# Editing a nanobody against a Clostridium TipAS domain

The surface this nanobody covers is a mostly helical face of a Clostridium TipAS antibiotic-recognition domain-containing protein, where charged side chains lie beside hydrophobic ones. All structures and binding changes here are computed, not measured.

Target: MKGDEVFTLFDKLYIEAYKKEHGKEVEKIYKNNIYKEIYKNVSKYTKQDWQNLKERLNYIYEDMIVLMDRDPGSVSVQALVEELRKYYSDSFYKCDLIMFRALGRLYIEDKSFREKINHKKDGLAEFLSEAIEIYCDIHENRL

Starting nanobody: QVQLQESGGGLVQPGGSLRLSCAASGTTFSINNVGWYRQAPGKERELVASIIEGDVTIYAESVEGRFTISRDNVKNTLYLQMNSLKPEDTAMYYCRDNIRVSWGQGTQVTVSS

The two are predicted to dock like this:
Amino acid sequence: MKGDEVFTLFDKLYIEAYKKEHGKEVEKIYKNNIYKEIYKNVSKYTKQDWQNLKERLNYIYEDMIVLMDRDPGSVSVQALVEELRKYYSDSFYKCDLIMFRALGRLYIEDKSFREKINHKKDGLAEFLSEAIEIYCDIHENRL
Amino acid sequence: QVQLQESGGGLVQPGGSLRLSCAASGTTFSINNVGWYRQAPGKERELVASIIEGDVTIYAESVEGRFTISRDNVKNTLYLQMNSLKPEDTAMYYCRDNIRVSWGQGTQVTVSS
């Protein structure tokens, strides 16, 4: 993933997260704050940092592929889903439940994103989407 | 950079046990997302066991109940206890730190009748 790809991804996530909401001023302030956070983080990354971020994400997907035949709500799958959320939070922006649910939906609703993910293993995008929805449902009920 | 060195492989009869060790040097293992992977001849490398967030462990279905992953943070070492070994477990075994993006050289495990 490259720096400009992160901003493109965030724009897609924001649209997905707030497609039911009209552009309220509070939501615009939220978007601007996250955009600043992304810029602050990615502006310092070296070429090696970007390569390591790419490999770290690939490792999460590889381990998820091993779990694809399990219940997407199982403890092991949900723990790896947590690692995926932390990957984005540690690397780019604080990935709250609204944005993370949007990521899960983007895996299946964006043709380019779905095809890229399913190239790794057929059905992976759909499995991730379901597992992320479950994750977000569980964590919203605990708030 | 973390440097990883596997040990404890060898030749063992079916039903036997081995304990693999992976010593980290240069720096410490990541707190989580560290694991064991294996590659048999003619096959792709696959996950065997991993420790992830919250000390949750993941096992491949083929080894669950027979293998146990553990770590000793004082010794900066990751372990794989392998019991009830089968010929199908024959492979080169690697440890990997998924956060630091680092592999070991591997240790050979051979289970032959």

Numbering runs sequentially along each chain, not by an antibody scheme. Each variant edits the baseline, the best design so far.

## R96->M and V101->Q

In the binder's CDR3, R96 forms salt bridges with target E62 and D63 and rests against Y59. Binder V101 contacts target N52, E55 and Y59. Is this variant a stronger or weaker binder than the baseline?

Prediction: Much weaker. No reliable complex emerges. Methionine cannot form salt bridges and glutamine is more polar than valine, so either could be responsible.

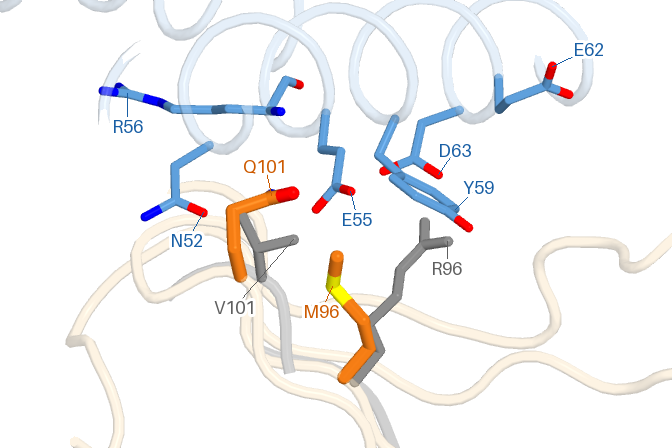
R96->M and V101->Q near target Y59, E62 and D63, with old side chains gray, new ones orange and target residues blue. These views use one predicted model apiece and draw its polar contacts as dashes; only those that persist from model to model count as bonds in the text.

## I52->T

Binder I52, in CDR2, sits against target A79 and L80. With threonine here, is binding expected to drop?

Prediction: Yes, it drops. Threonine only grazes target A79 and E83. Being smaller and more polar, it probably covers this hydrophobic patch poorly.

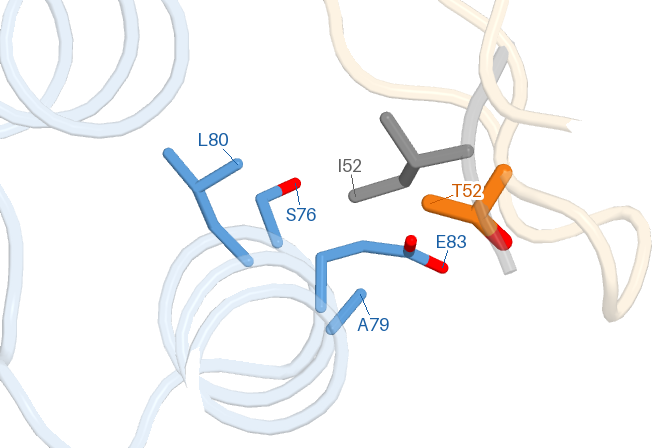
I52->T beside target A79, L80 and E83.

## E53->Y

Binder E53, in CDR2, pairs with target K86, contacts E82 and makes a backbone hydrogen bond with E83, whose like charge is close. What does tyrosine do to binding?

Prediction: It impairs binding severely. The model finds no convincing pose, perhaps because the ring is too bulky here.

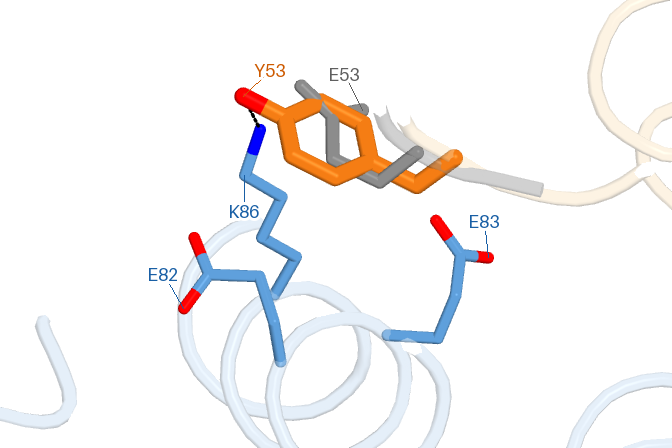
E53->Y with target E82, E83 and K86.

## E53->S and I99->V

Binder E53 still lies among target E82, E83 and K86, while CDR3 residue I99 leans on target R56. How would affinity compare with both shortened?

Prediction: Higher affinity, and this becomes the baseline. S53 makes no lasting contact, and V99 brushes target R56 and E83. Binder N32 gains a hydrogen bond to target E83 and binder V101 reaches target R56, though binder E64 loses its salt bridge to target R70. Serine may relieve repulsion without tyrosine's bulk, but the edits cannot be separated.

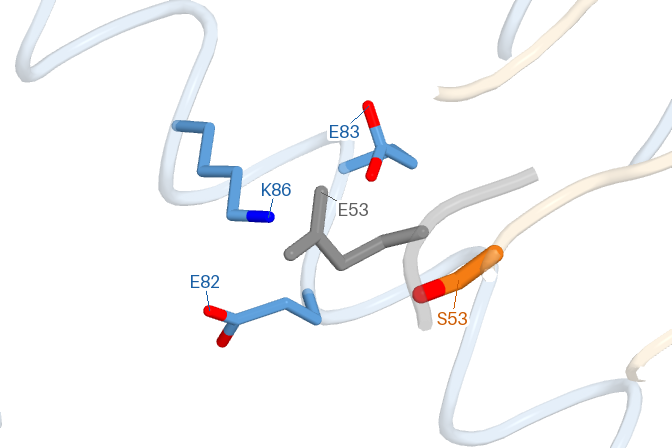
E53->S near target E82, E83 and K86.

## N33->A

In this baseline, CDR1 residue N33 lightly touches target I60, D63 and E83. Can alanine be regarded as beneficial?

Prediction: No, it is detrimental. Of those contacts, only a faint one with E83 remains. Alanine probably leaves space unfilled, and its side chain cannot hydrogen-bond.

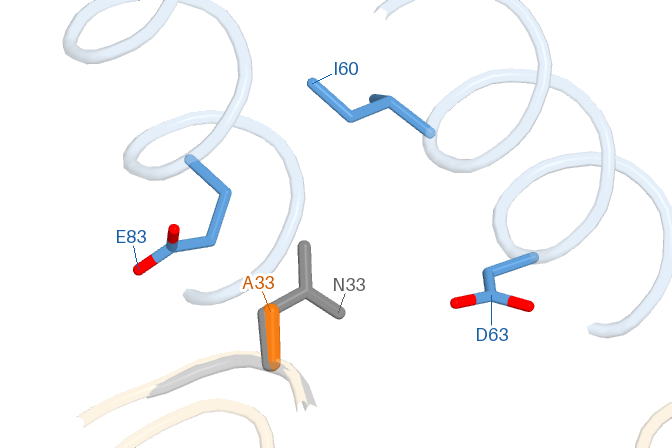
N33->A facing target I60, D63 and E83.

## N33->D and S50->R

Binder N33 and CDR2 residue S50 both skim target D63, with N33 also near I60 and E83. What is the verdict on these edits?

Prediction: Strongly detrimental. Docking becomes uncertain. Aspartate may be repelled by the target's acids, or arginine may be too long for the space.

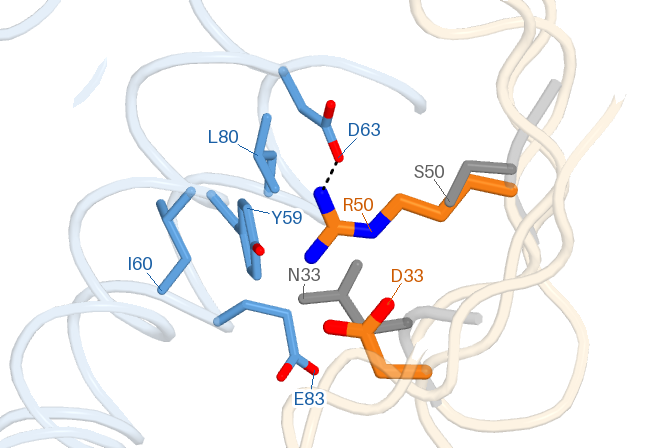
N33->D and S50->R around target I60, D63 and E83.

## R96->M and N98->L

Binder R96 bridges target E62 and D63, and its CDR3 neighbor N98 hydrogen-bonds to D63. Both contact target Y59. Is the variant stronger or weaker?

Prediction: Far weaker. No dependable pose appears. Both replacements are nonpolar, which plausibly leaves target D63 short of partners.

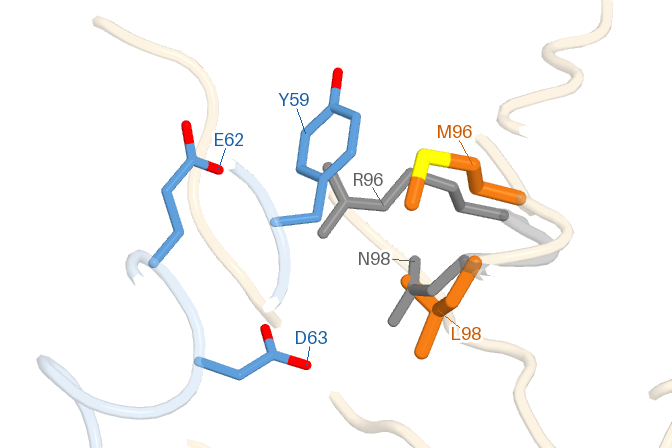
R96->M and N98->L with target Y59, E62 and D63.

## N33->H

Binder N33 has only glancing contact with target I60, D63 and E83. Assume histidine replaces it. Is binding expected to fall?

Prediction: No, it rises, and H33 joins the baseline. The ring settles against target I60 and hydrogen-bonds to D63, probably supplying reach and polarity that alanine lacks. Binder S50 also gains a bond to target D63, while binder N98 loses its own. Binder R96 trades target E62 for E55.

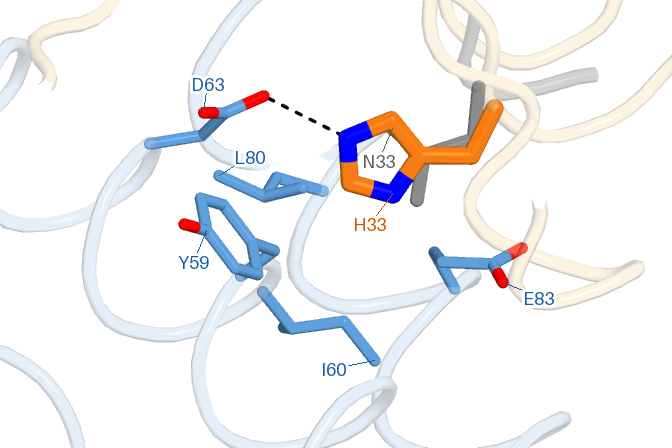
N33->H among target I60, D63, L80 and E83.

## S50->N and I58->P

In CDR2, S50 now hydrogen-bonds to target D63, and I58 rests on target L67. What do these edits mean for binding?

Prediction: They improve it, and both are carried forward. N50 keeps the hydrogen bond, while P58 touches target S76 as well as L67. Binder H33 reaches target L80, and binder R96 returns from target E55 to E62. A snugger fit may explain the gain, though neither edit is tested alone.

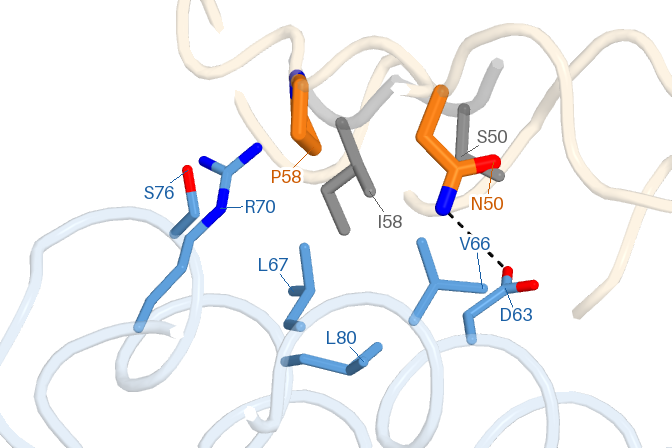
S50->N and I58->P with target D63, L67 and S76.

## R96->W and V101->F

Binder R96 contacts target Y59, E62 and D63, and binder V101 nestles against target N52, E55, R56 and Y59. How would affinity compare with aromatic residues at both positions?

Prediction: Much lower affinity. The complex is no longer confidently placed. Lost salt bridges, crowding by the rings or both could be the cause.

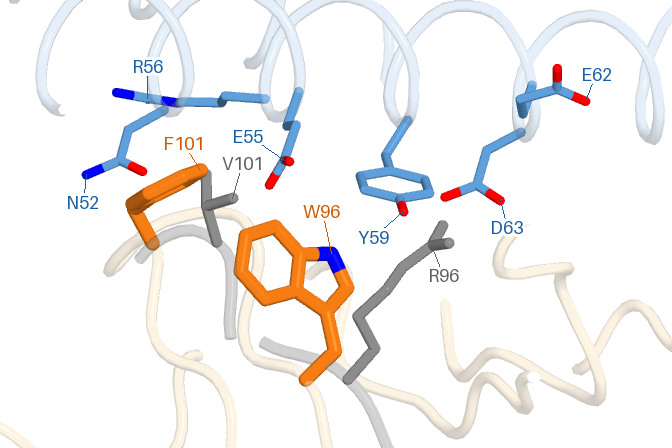
R96->W and V101->F near target E55, Y59, E62 and D63.

## N98->Y and V101->I

Binder N98 lies against target Y59 again in this baseline, and binder V101 meets target N52, E55, R56 and Y59. Are these replacements beneficial?

Prediction: No, they are highly detrimental. No credible binding pose results. Both add bulk, for which CDR3 may have little room.

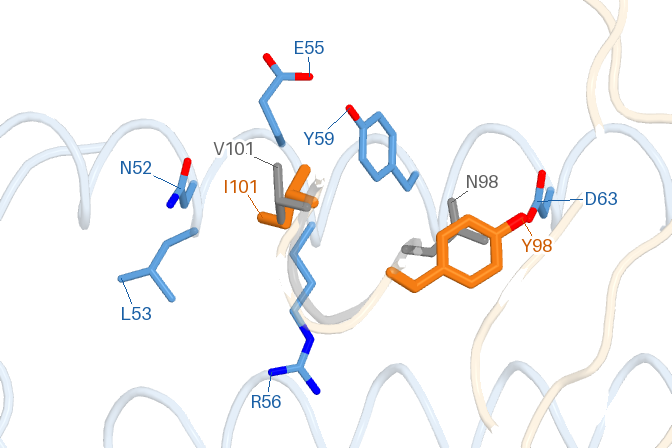
N98->Y and V101->I laid onto the earlier design's pose, with target N52, R56 and Y59.

## S53->T and V99->L

Binder S53 just brushes target A79, as binder V99 does target R56 and E83. What is the verdict on lengthening each by a carbon?

Prediction: Very detrimental. The pose becomes unreliable. These sparse contacts do not explain so large a loss.

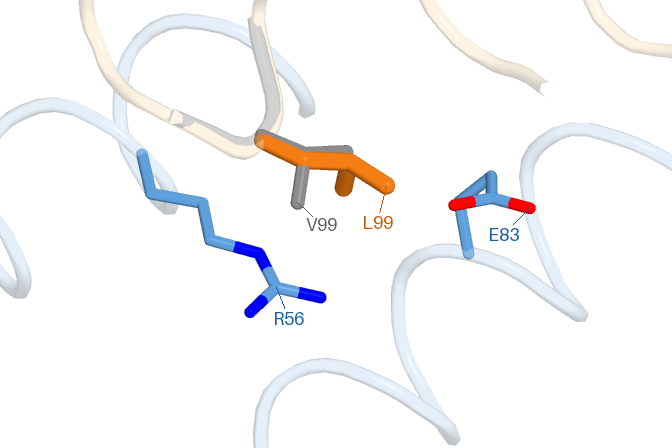
V99->L overlaid on the earlier design's pose, beside target R56 and E83.

## N50->K and N98->I

Binder N50 hydrogen-bonds to target D63, and binder N98 contacts target Y59. Is this variant stronger or weaker than the baseline?

Prediction: Much weaker. There is no trustworthy pose. Lysine complements D63 in charge but may be too long, while branched isoleucine may fit poorly.

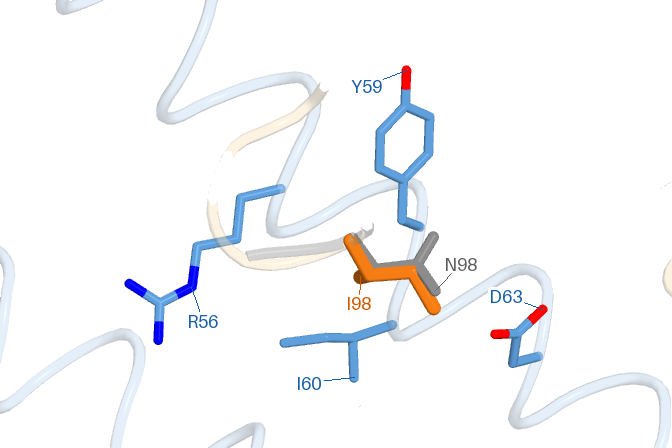
N98->I placed on the earlier design's pose, near target R56, Y59 and D63.

## I52->Y and Y59->H

Binder I52 covers target A79 and L80, while the binder's own Y59, in CDR2, grazes target R70. Is binding expected to drop with these edits?

Prediction: Yes, sharply. No firm docking is found. Tyrosine may overfill the patch that threonine seems to underfill, although histidine could also contribute.

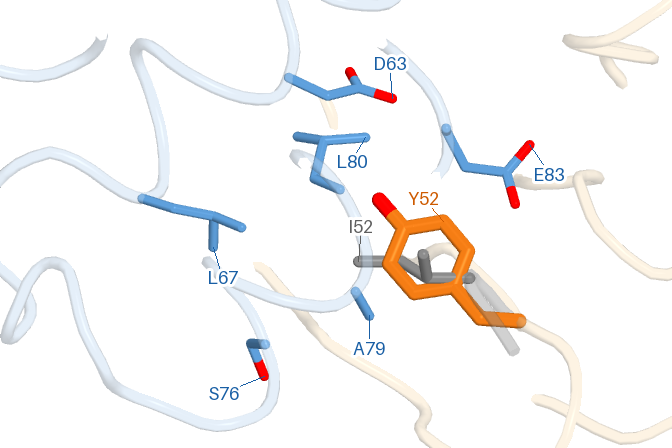
I52->Y laid onto the earlier design's pose, with target A79 and L80.

## N98->D

Binder N98 rests on target Y59, not far from D63. What does aspartate do to binding?

Prediction: It greatly impairs binding, leaving no reliable pose. The shape hardly changes, so the likely cause is the new negative charge near target D63.

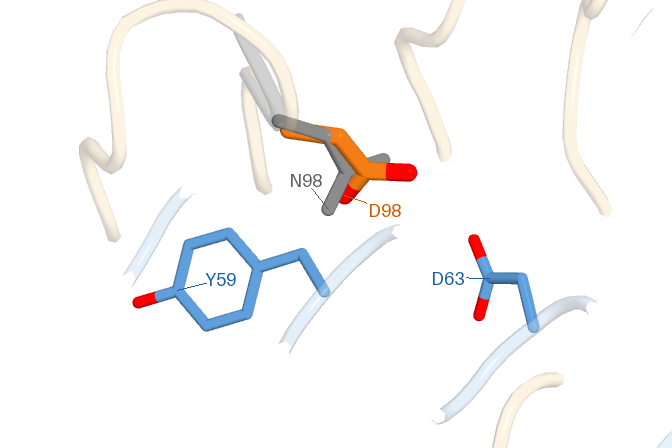
N98->D overlaid on the earlier design's pose, beside target Y59 and D63.

## H33->Y and N98->P

Binder H33 contacts target I60, L80 and E83 and hydrogen-bonds to D63. Binder N98 touches target Y59. How would this variant's affinity compare?

Prediction: Far lower affinity. Y33 keeps the D63 bond but loses I60, and P98 still meets target Y59. Binder N32 loses its hold on target E83, and binder Y37 no longer packs against target D63. The larger ring may displace its neighbors, or proline may distort CDR3.

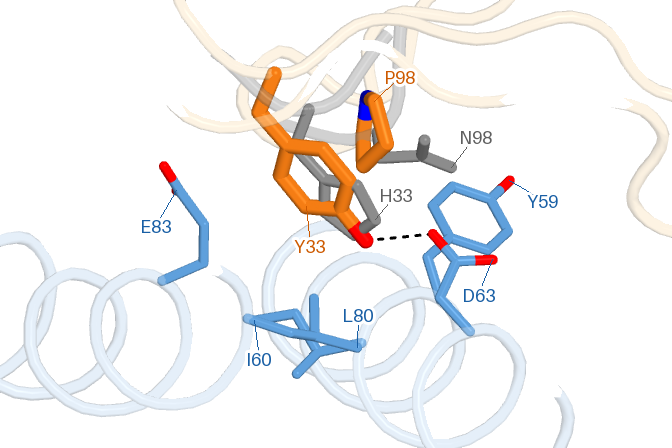
H33->Y and N98->P among target Y59, I60, D63 and E83.

## What this target wants

The best design carries N33->H, S50->N, E53->S, I58->P and I99->V. It is predicted to bind far better than the start, with a confidently modelled interface.

Final nanobody: QVQLQESGGGLVQPGGSLRLSCAASGTTFSINHVGWYRQAPGKERELVANIISGDVTPYAESVEGRFTISRDNVKNTLYLQMNSLKPEDTAMYYCRDNVRVSWGQGTQVTVSS

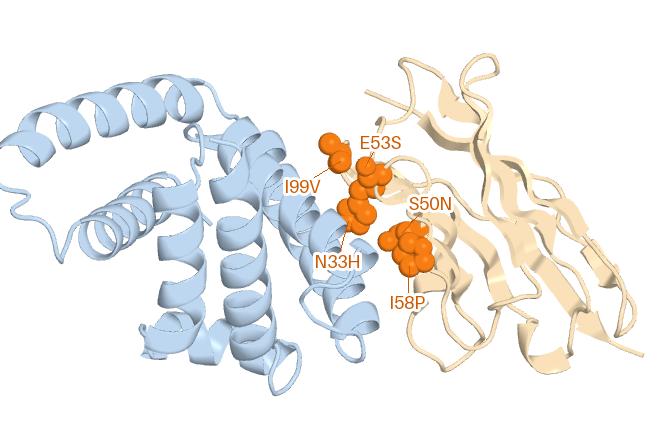
The final complex, with the target pale blue, the binder pale orange and side chains that differ from the start as orange spheres.

The predictions favor surrounding target D63 with polar partners: hydrogen bonds from binder H33, Y37 and N50, and a salt bridge from R96. Binder R96 and R45 also pair with target E62, and binder N32 hydrogen-bonds to target E83.

Around that center they favor modest nonpolar side chains: binder I52 on target A79 and L80, binder P58 on target L67 and S76, and binder V101 on target Y59 and its neighbors. Binder position 98 does best with neutral asparagine, and position 53 with a small residue such as serine.

They disfavor alanine at binder position 33, threonine at 52, tyrosine at 53 and aspartate at 98. Replacing binder R96 or enlarging CDR3 side chains also fares badly, though that evidence comes only from paired edits.